# Single-residue changes in a nanobody against a DUF2795 protein

The target was a DUF2795 domain-containing protein from Streptomycetaceae: MDSAVHALRGRGLNPTDLHIALAGITYPARPSELADYARQRNADEQLVALLAALPDMPIVGPNQVCMAVFGRHAQIQGNP

The starting nanobody, numbered sequentially along its chain, was: QVQLVESGGGLVQSGDSLRLSCTASGRTFSDLIMGWYRQAPGKRRELVADIDPGGIASYADSVKGRFTISRDNTKDTVYLQMNSLKPEDTAVYYCNAFDLDTGDVYWGKGTQVTVSS

This is the structural model for those sequences.
Amino acid sequence: MDSAVHALRGRGLNPTDLHIALAGITYPARPSELADYARQRNADEQLVALLAALPDMPIVGPNQVCMAVFGRHAQIQGNP
Amino acid sequence: QVQLVESGGGLVQSGDSLRLSCTASGRTFSDLIMGWYRQAPGKRRELVADIDPGGIASYADSVKGRFTISRDNTKDTVYLQMNSLKPEDTAVYYCNAFDLDTGDVYWGKGTQVTVSS
């Protein structure tokens, strides 16, 4: 994940780009559906590849996918 | 950085309602995709609902029609209205924030919801 974030930022991509690329998709969605949708919207190929590589489980919404692709360490209470 | 404080959990009976609240402080709430996760004993943590800065909500299939997530940007607060609660909803519920500007992830400490049959 950390090296994937570095690669995306090196290409000028940020979390907002992912959120925009997936705008309008119906959730829950599987990683392959997210990747296909992003590809159809001409998202960067590295972003598409990272979406396709996520664990094959239903993704409930944009909070989860953004965390999975771009999530960084955070100062939090009660980290599960 | 963001601090998240949950409230509203408790012990209720099957069919009851509860409303969870989570107040965010320390950064611009309008940059945050807010989410409610839950974790039951022995299970993986799962996202049950989220809501983006513009108010667009998404739900897990298991809670659609029963739970409603909402946000009040004037109070920096996200809510989870939980109706028609079932014993299967028993879990610790965690507020979560993802910052679209920085990519930072924040978690609350969690609030217990217990639904007895």
């Amino acid at each position: 994940m950390d090296s994937a974030v570095h690669a995306l930022r090196g290409r000028g991509l940020n979390p907002t780009d992912l959120h925009i690329a997936l705008a309008g998709i119906t959730y829950p969605a599987r990683p392959s559906e997210l990747a296909d949708y992003a590809r159809q919207r001409n998202a960067d190929e590295q972003l598409v590849a990272l979406l396709a590589a996520l664990p094959d489980m239903p993704i409930v919404g944009p909070n989860q996918v953004c965390m999975a692709v771009f999530g960084r360490h955070a100062q939090i209470q009660g980290n599960p | 950085q963001v601090q998240l404080v949950e409230s509203g959990g408790g012990l209720v009976q099957s069919g009851d309602s509860l409303r969870l609240s989570c107040t965010a402080s320390g950064r611009t709430f309008s940059d945050l995709i807010m989410g409610w996760y839950r974790q039951a004993p022995g299970k993986r943590r799962e996202l049950v609902a989220d809501i983006d800065p513009g108010g667009i909500a998404s739900y897990a299939d298991s809670v659609k029609g029963r739970f409603t997530i909402s946000r009040d940007n004037t109070k920096d607060t996200v809510y989870l209205q939980m109706n028609s609660l079932k014993p299967e909803d028993t879990a610790v519920y965690y507020c979560n924030a993802f910052d679209l500007d920085t990519g930072d992830v924040y978690w609350g400490k969690g609030t217990q919801v217990t639904v007895s049959s």

All structures and binding outcomes described here were predicted by computation, and none was measured in an experiment.

## Variant 1: F98I

With the starting nanobody as the template, F98I in CDR3 ranked far worse. The phenylalanine had rested against target C66, M67, F70 and G71, a largely nonpolar patch at the end of a helix. With isoleucine, the model could not place the binder reliably. A smaller, branched side chain probably could not cover this patch as the flat ring had.

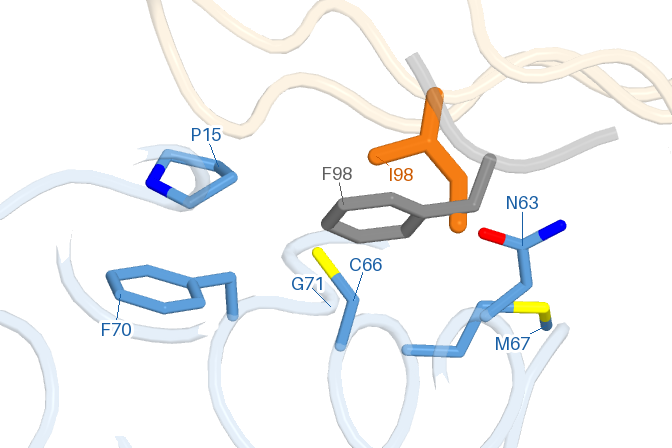
F98I, with the old side chain in gray, the new one in orange, and target residues including C66, M67 and F70 in blue. Dashes in these pictures mark polar contacts in a single prediction; the text counts only contacts that most of the models share.

## Variant 2: F98W

Predicted binding was also greatly reduced by F98W. Tryptophan kept an aromatic side chain at the position facing target C66, M67 and F70, yet no dependable complex emerged. Its larger ring system may have been too bulky for the space.

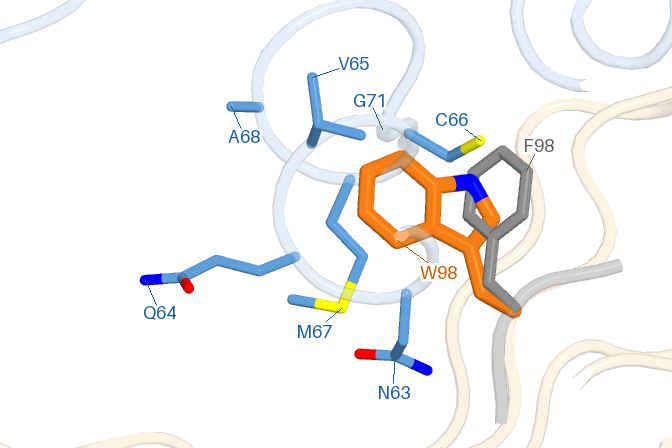
F98W laid onto the template's pose, near target C66, M67 and G71.

## Variant 3: T102K

The CDR3 change T102K ranked better and became the template. Threonine and lysine both made a backbone hydrogen bond to target R72, while elsewhere binder N96 gained contact with target M67. The lysine side chain found no partner of its own, so the contacts did not clearly explain the gain.

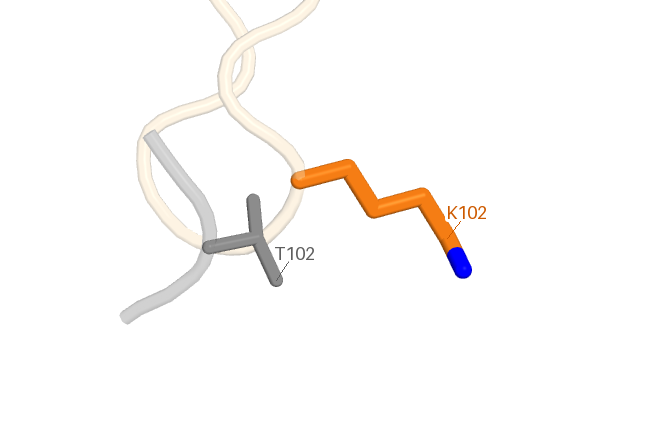
T102K, with no target residue near enough to be drawn.

## Variant 4: V105S

The calculation favored V105S in CDR3, which joined T102K in the template. Valine had lain against target M67 and G71, whereas the smaller, polar serine touched only M67.

The binder also shifted. Its I33 reached target H19 and P62 and made a backbone hydrogen bond to N63. In exchange, binder F98 left target G71, binder D50 lost a hydrogen bond to target N63, and binder G103 lost its backbone pairing with target R72. The benefit may have come from letting the whole binder settle differently.

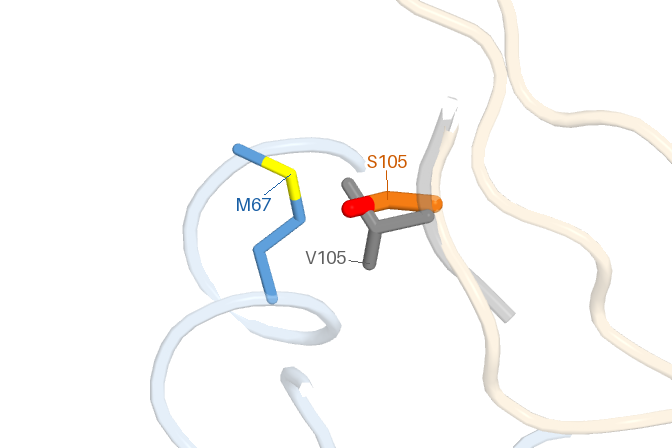
V105S beside target M67, with the earlier binder laid onto the new pose.

## Variant 5: D50E

D50E in CDR2 was expected to reduce affinity sharply. The aspartate had sat against target G61, P62 and N63, where a loop enters a helix, and had hydrogen-bonded to the N63 backbone. Glutamate left the binding mode uncertain. It kept the charge, but its extra methylene probably carried the carboxylate past the right spot.

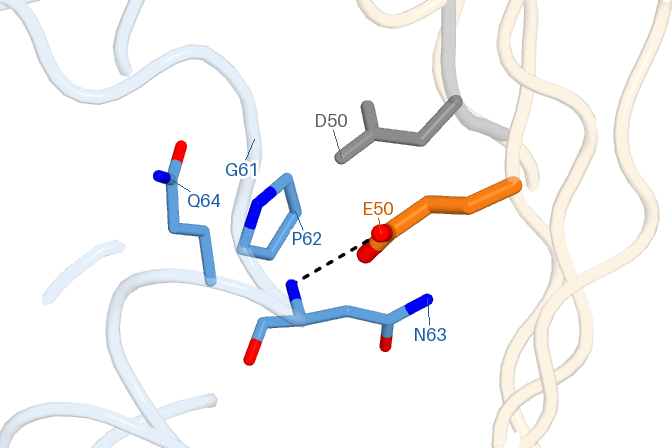
D50E with target G61, P62, N63 and Q64.

## Variant 6: L100G

By the model, the CDR3 change L100G made the nanobody much less likely to bind. Leucine had contacted target P15 and H19 and made a backbone hydrogen bond to T16. The glycine variant had no trustworthy placement, perhaps because it both lost nonpolar contact and loosened the loop.

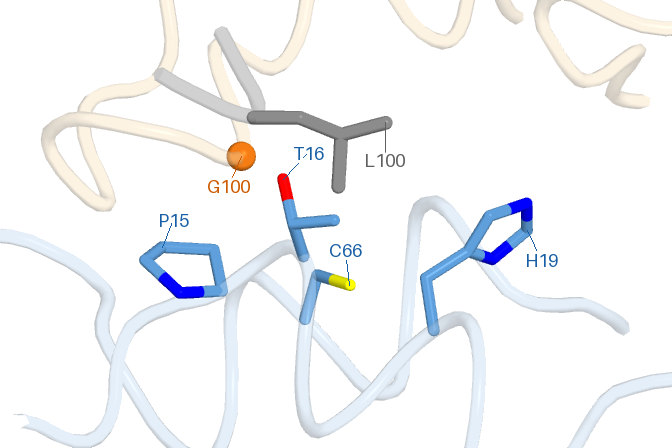
L100G laid onto the template's pose, near target P15, T16 and H19.

## Variant 7: L100A

L100A likewise ranked far worse, and its position on the target was unresolved. Alanine is less flexible than glycine, so loop looseness alone seemed an unlikely explanation for both results. More plausibly, a methyl group was too short to replace leucine against target P15 and H19.

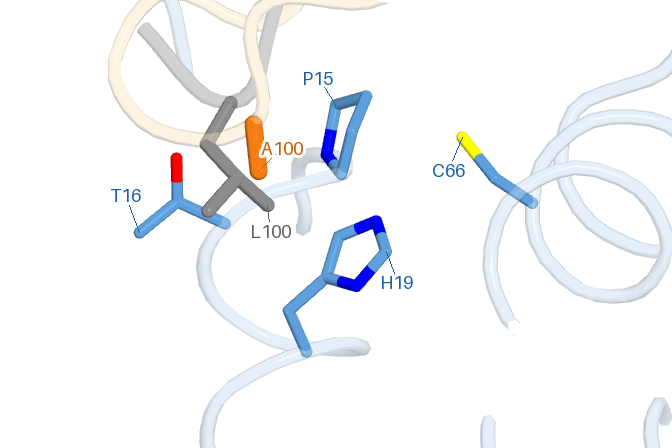
L100A with target P15, T16, H19 and C66.

## Variant 8: G103N

G103N in CDR3 was strongly disfavored by the calculation. Glycine had only grazed target R9, P15 and F70, yet asparagine yielded no reliable complex. A glycine with little contact can still matter, and here it may have allowed a close approach or an unusual backbone turn.

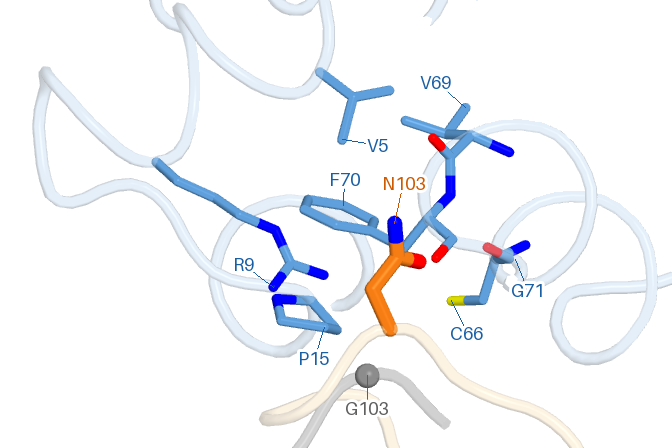
G103N laid onto the template's pose, near target R9, P15 and F70.

## Variant 9: G103T

Predicted binding fell steeply with G103T as well. The model found no convincing arrangement to replace glycine's light contact with target R9, P15 and F70. Threonine branches right beside the backbone, which would fit either crowding or a strained turn as the cause.

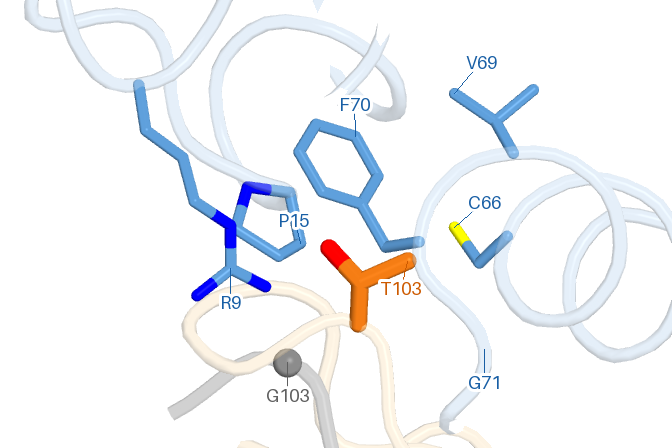
G103T laid onto the template's pose, near target R9, P15 and F70.

## Variant 10: D50I

The D50I variant ranked far below the template. Isoleucine's side chain could not reproduce aspartate's hydrogen bond to the target N63 backbone, and the binder had no well-defined position. Nonpolar bulk appeared to be a poor substitute at this polar site.

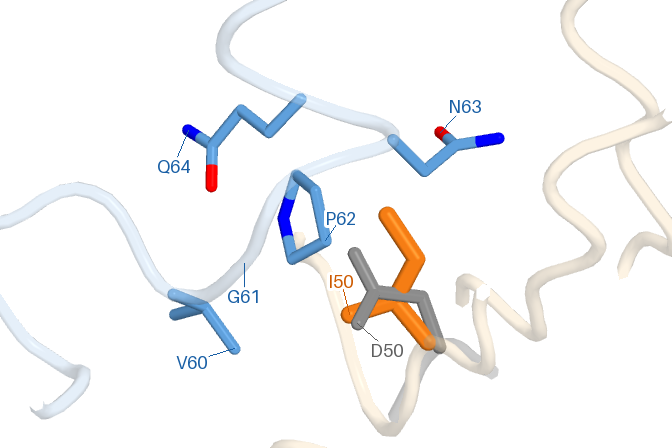
D50I laid onto the template's pose, beside target V60 through Q64.

## Variant 11: D50N

D50N, too, was much less likely to bind, by the model. Asparagine nearly matches aspartate in shape and can form hydrogen bonds, but it gave no credible complex. Backbone NH groups at the start of a helix often suit a negative charge, and the changes at position 50 together suggested that the site at target N63 needed both that charge and a short reach.

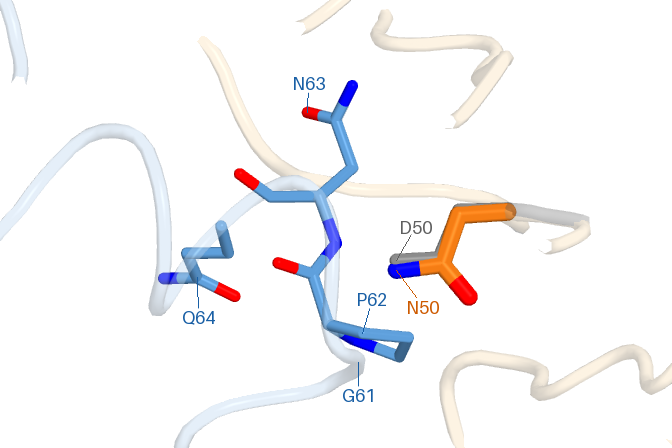
D50N laid onto the template's pose, beside target G61 through Q64.

## Variant 12: G103R

The calculation heavily disfavored G103R. In a shifted pose, arginine made more contact than glycine had, lying against target V5, F70, G71 and R72 and pairing with the R72 backbone. Binder D50 and I56 gained hydrogen bonds around target N63, while binder I33 lost its hold on target H19, P62 and N63. The new positive charge sat close to target R9, and that repulsion, along with the loss of glycine, probably outweighed the added contact.

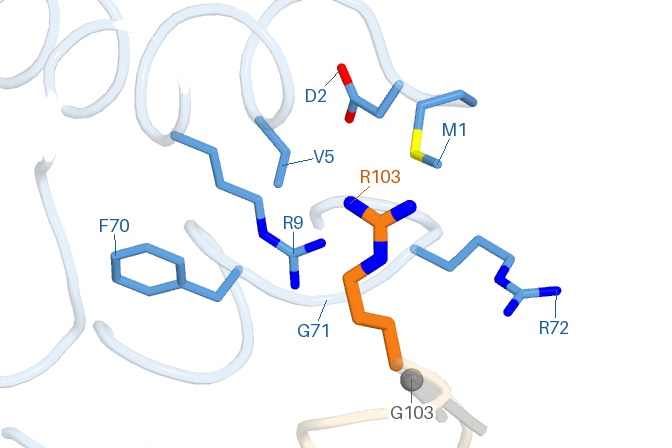
G103R near target V5, R9, F70 and R72, with the earlier binder laid onto the new pose.

## Variant 13: K102T

K102T, which restored the original threonine, improved predicted binding and gave a new template carrying only V105S. Lysine had merely brushed target R9, and threonine lightly touched R9 and R72. The binder moved again: its I33 traded target H19, P62 and the backbone bond to N63 for contact with M67, and its framework Y37 gained a hydrogen bond to target Q64 and contact with G78.

Lysine had thus been preferred alongside V105, and threonine alongside S105. Removing a positive charge near target R9 may have helped in this setting, so an earlier change can be worth retesting after the pose moves.

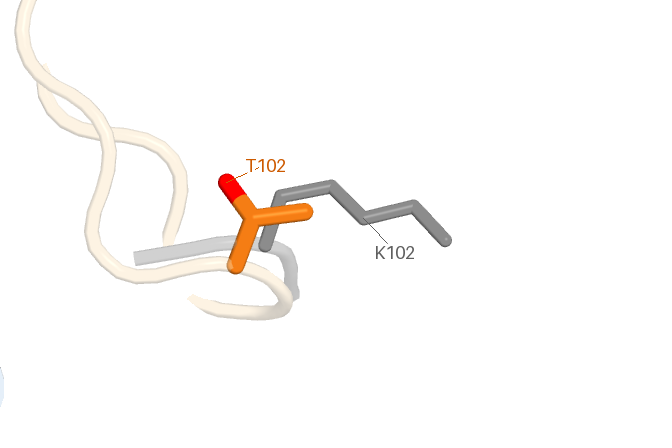
K102T with the earlier binder laid onto the new pose and no target residue near enough to be drawn.

## Variant 14: F98W

On the new template, F98W again ranked far worse. Phenylalanine had covered target M67, F70 and G71, while the tryptophan variant could not be placed with any certainty. The altered pose had apparently made no room for a larger ring.

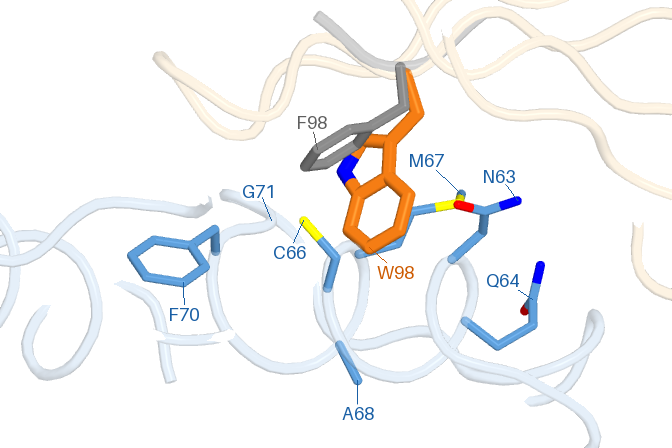
F98W laid onto the template's pose, near target M67, F70 and G71.

## Variant 15: T102S

Predicted binding was essentially unchanged by T102S, and the template kept threonine. Serine retained the faint contact with target R72 but not that with R9. Threonine's methyl group therefore seemed to contribute little.

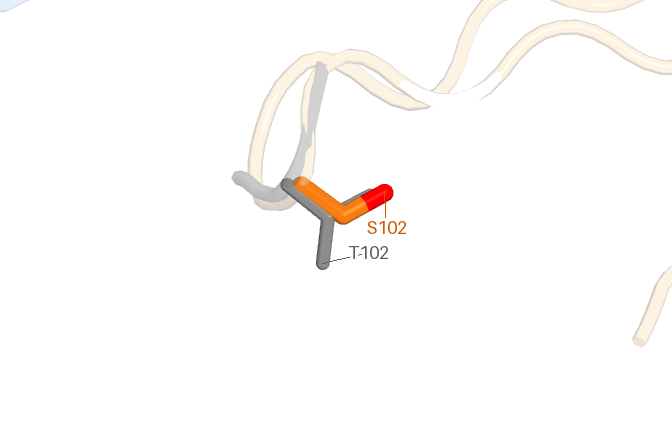
T102S, with no target residue near enough to be drawn.

## Variant 16: T102V

A large drop in affinity was expected from T102V. Valine, which has a methyl in place of threonine's hydroxyl, skimmed target R9 but no longer R72. The binder shifted, gaining contacts with target V60, P15 and the N63 backbone, but binder I33 left target M67 and binder Y37 lost target Q64 and G78. Since lysine, threonine and serine had all been tolerated, polarity seemed to matter here, although the sparse direct contacts did not show why.

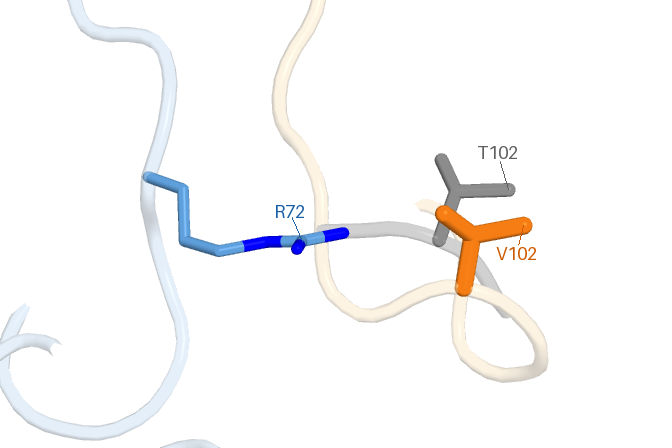
T102V beside target R72.

## Variant 17: I33T

The CDR1 change I33T was strongly disfavored by the calculation. Isoleucine had spanned target N63, C66 and M67, whereas threonine reached only N63. Binder R45 also lost its hydrogen bond to target Q75, and binder S58 its contact with target V60. The shorter, polar side chain probably suited the nonpolar C66 and M67 poorly.

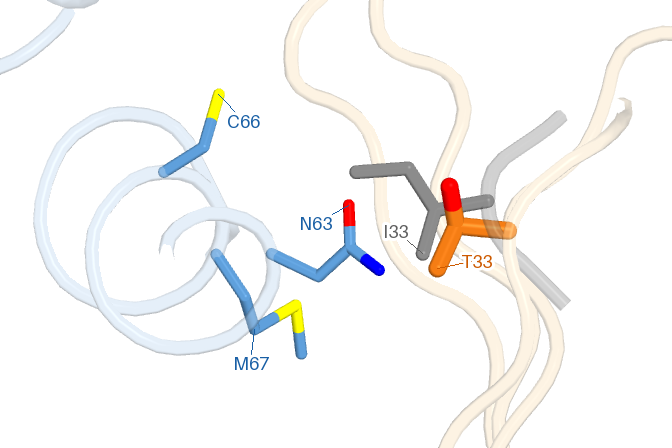
I33T with target N63, C66 and M67.

## The final design

The best design differed from the start only by V105S and ranked far better than it: QVQLVESGGGLVQSGDSLRLSCTASGRTFSDLIMGWYRQAPGKRRELVADIDPGGIASYADSVKGRFTISRDNTKDTVYLQMNSLKPEDTAVYYCNAFDLDTGDSYWGKGTQVTVSS

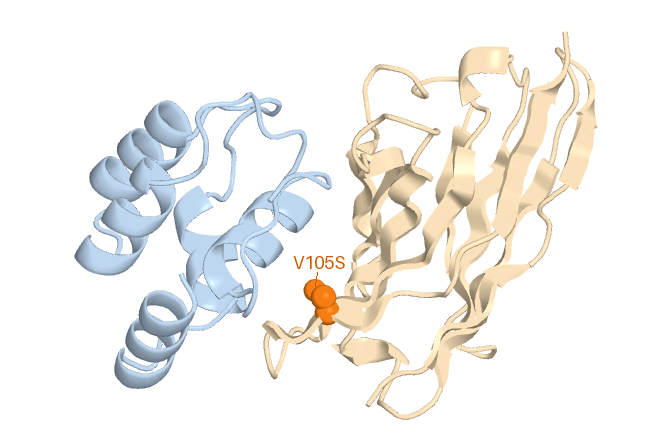
The final complex, with the target in pale blue, the binder in pale orange and the V105S side chain as orange spheres.

## What this target wants from a binder

The predictions favored well-fitted nonpolar side chains against the target's helices: binder I33 on target C66 and M67, binder F98 on target M67, F70 and G71, and binder L100 on target P15. They also favored a short, acidic D50, hydrogen-bonded to target N63 and Q64. In CDR3 they preferred glycine at 103, serine over valine at 105 and, alongside that serine, threonine or serine at 102.

Other modelled contacts were never varied. Binder D104 formed a salt bridge with target R72, and framework Y37, R45 and L47 hydrogen-bonded to target Q64, Q75 and Q77, respectively.

The calculations argued against shrinking binder I33 or L100, resizing F98, altering the length or charge of D50, and placing nonpolar valine at 102. They also disfavored every side chain tried at 103, including one that brought positive charge near target R9.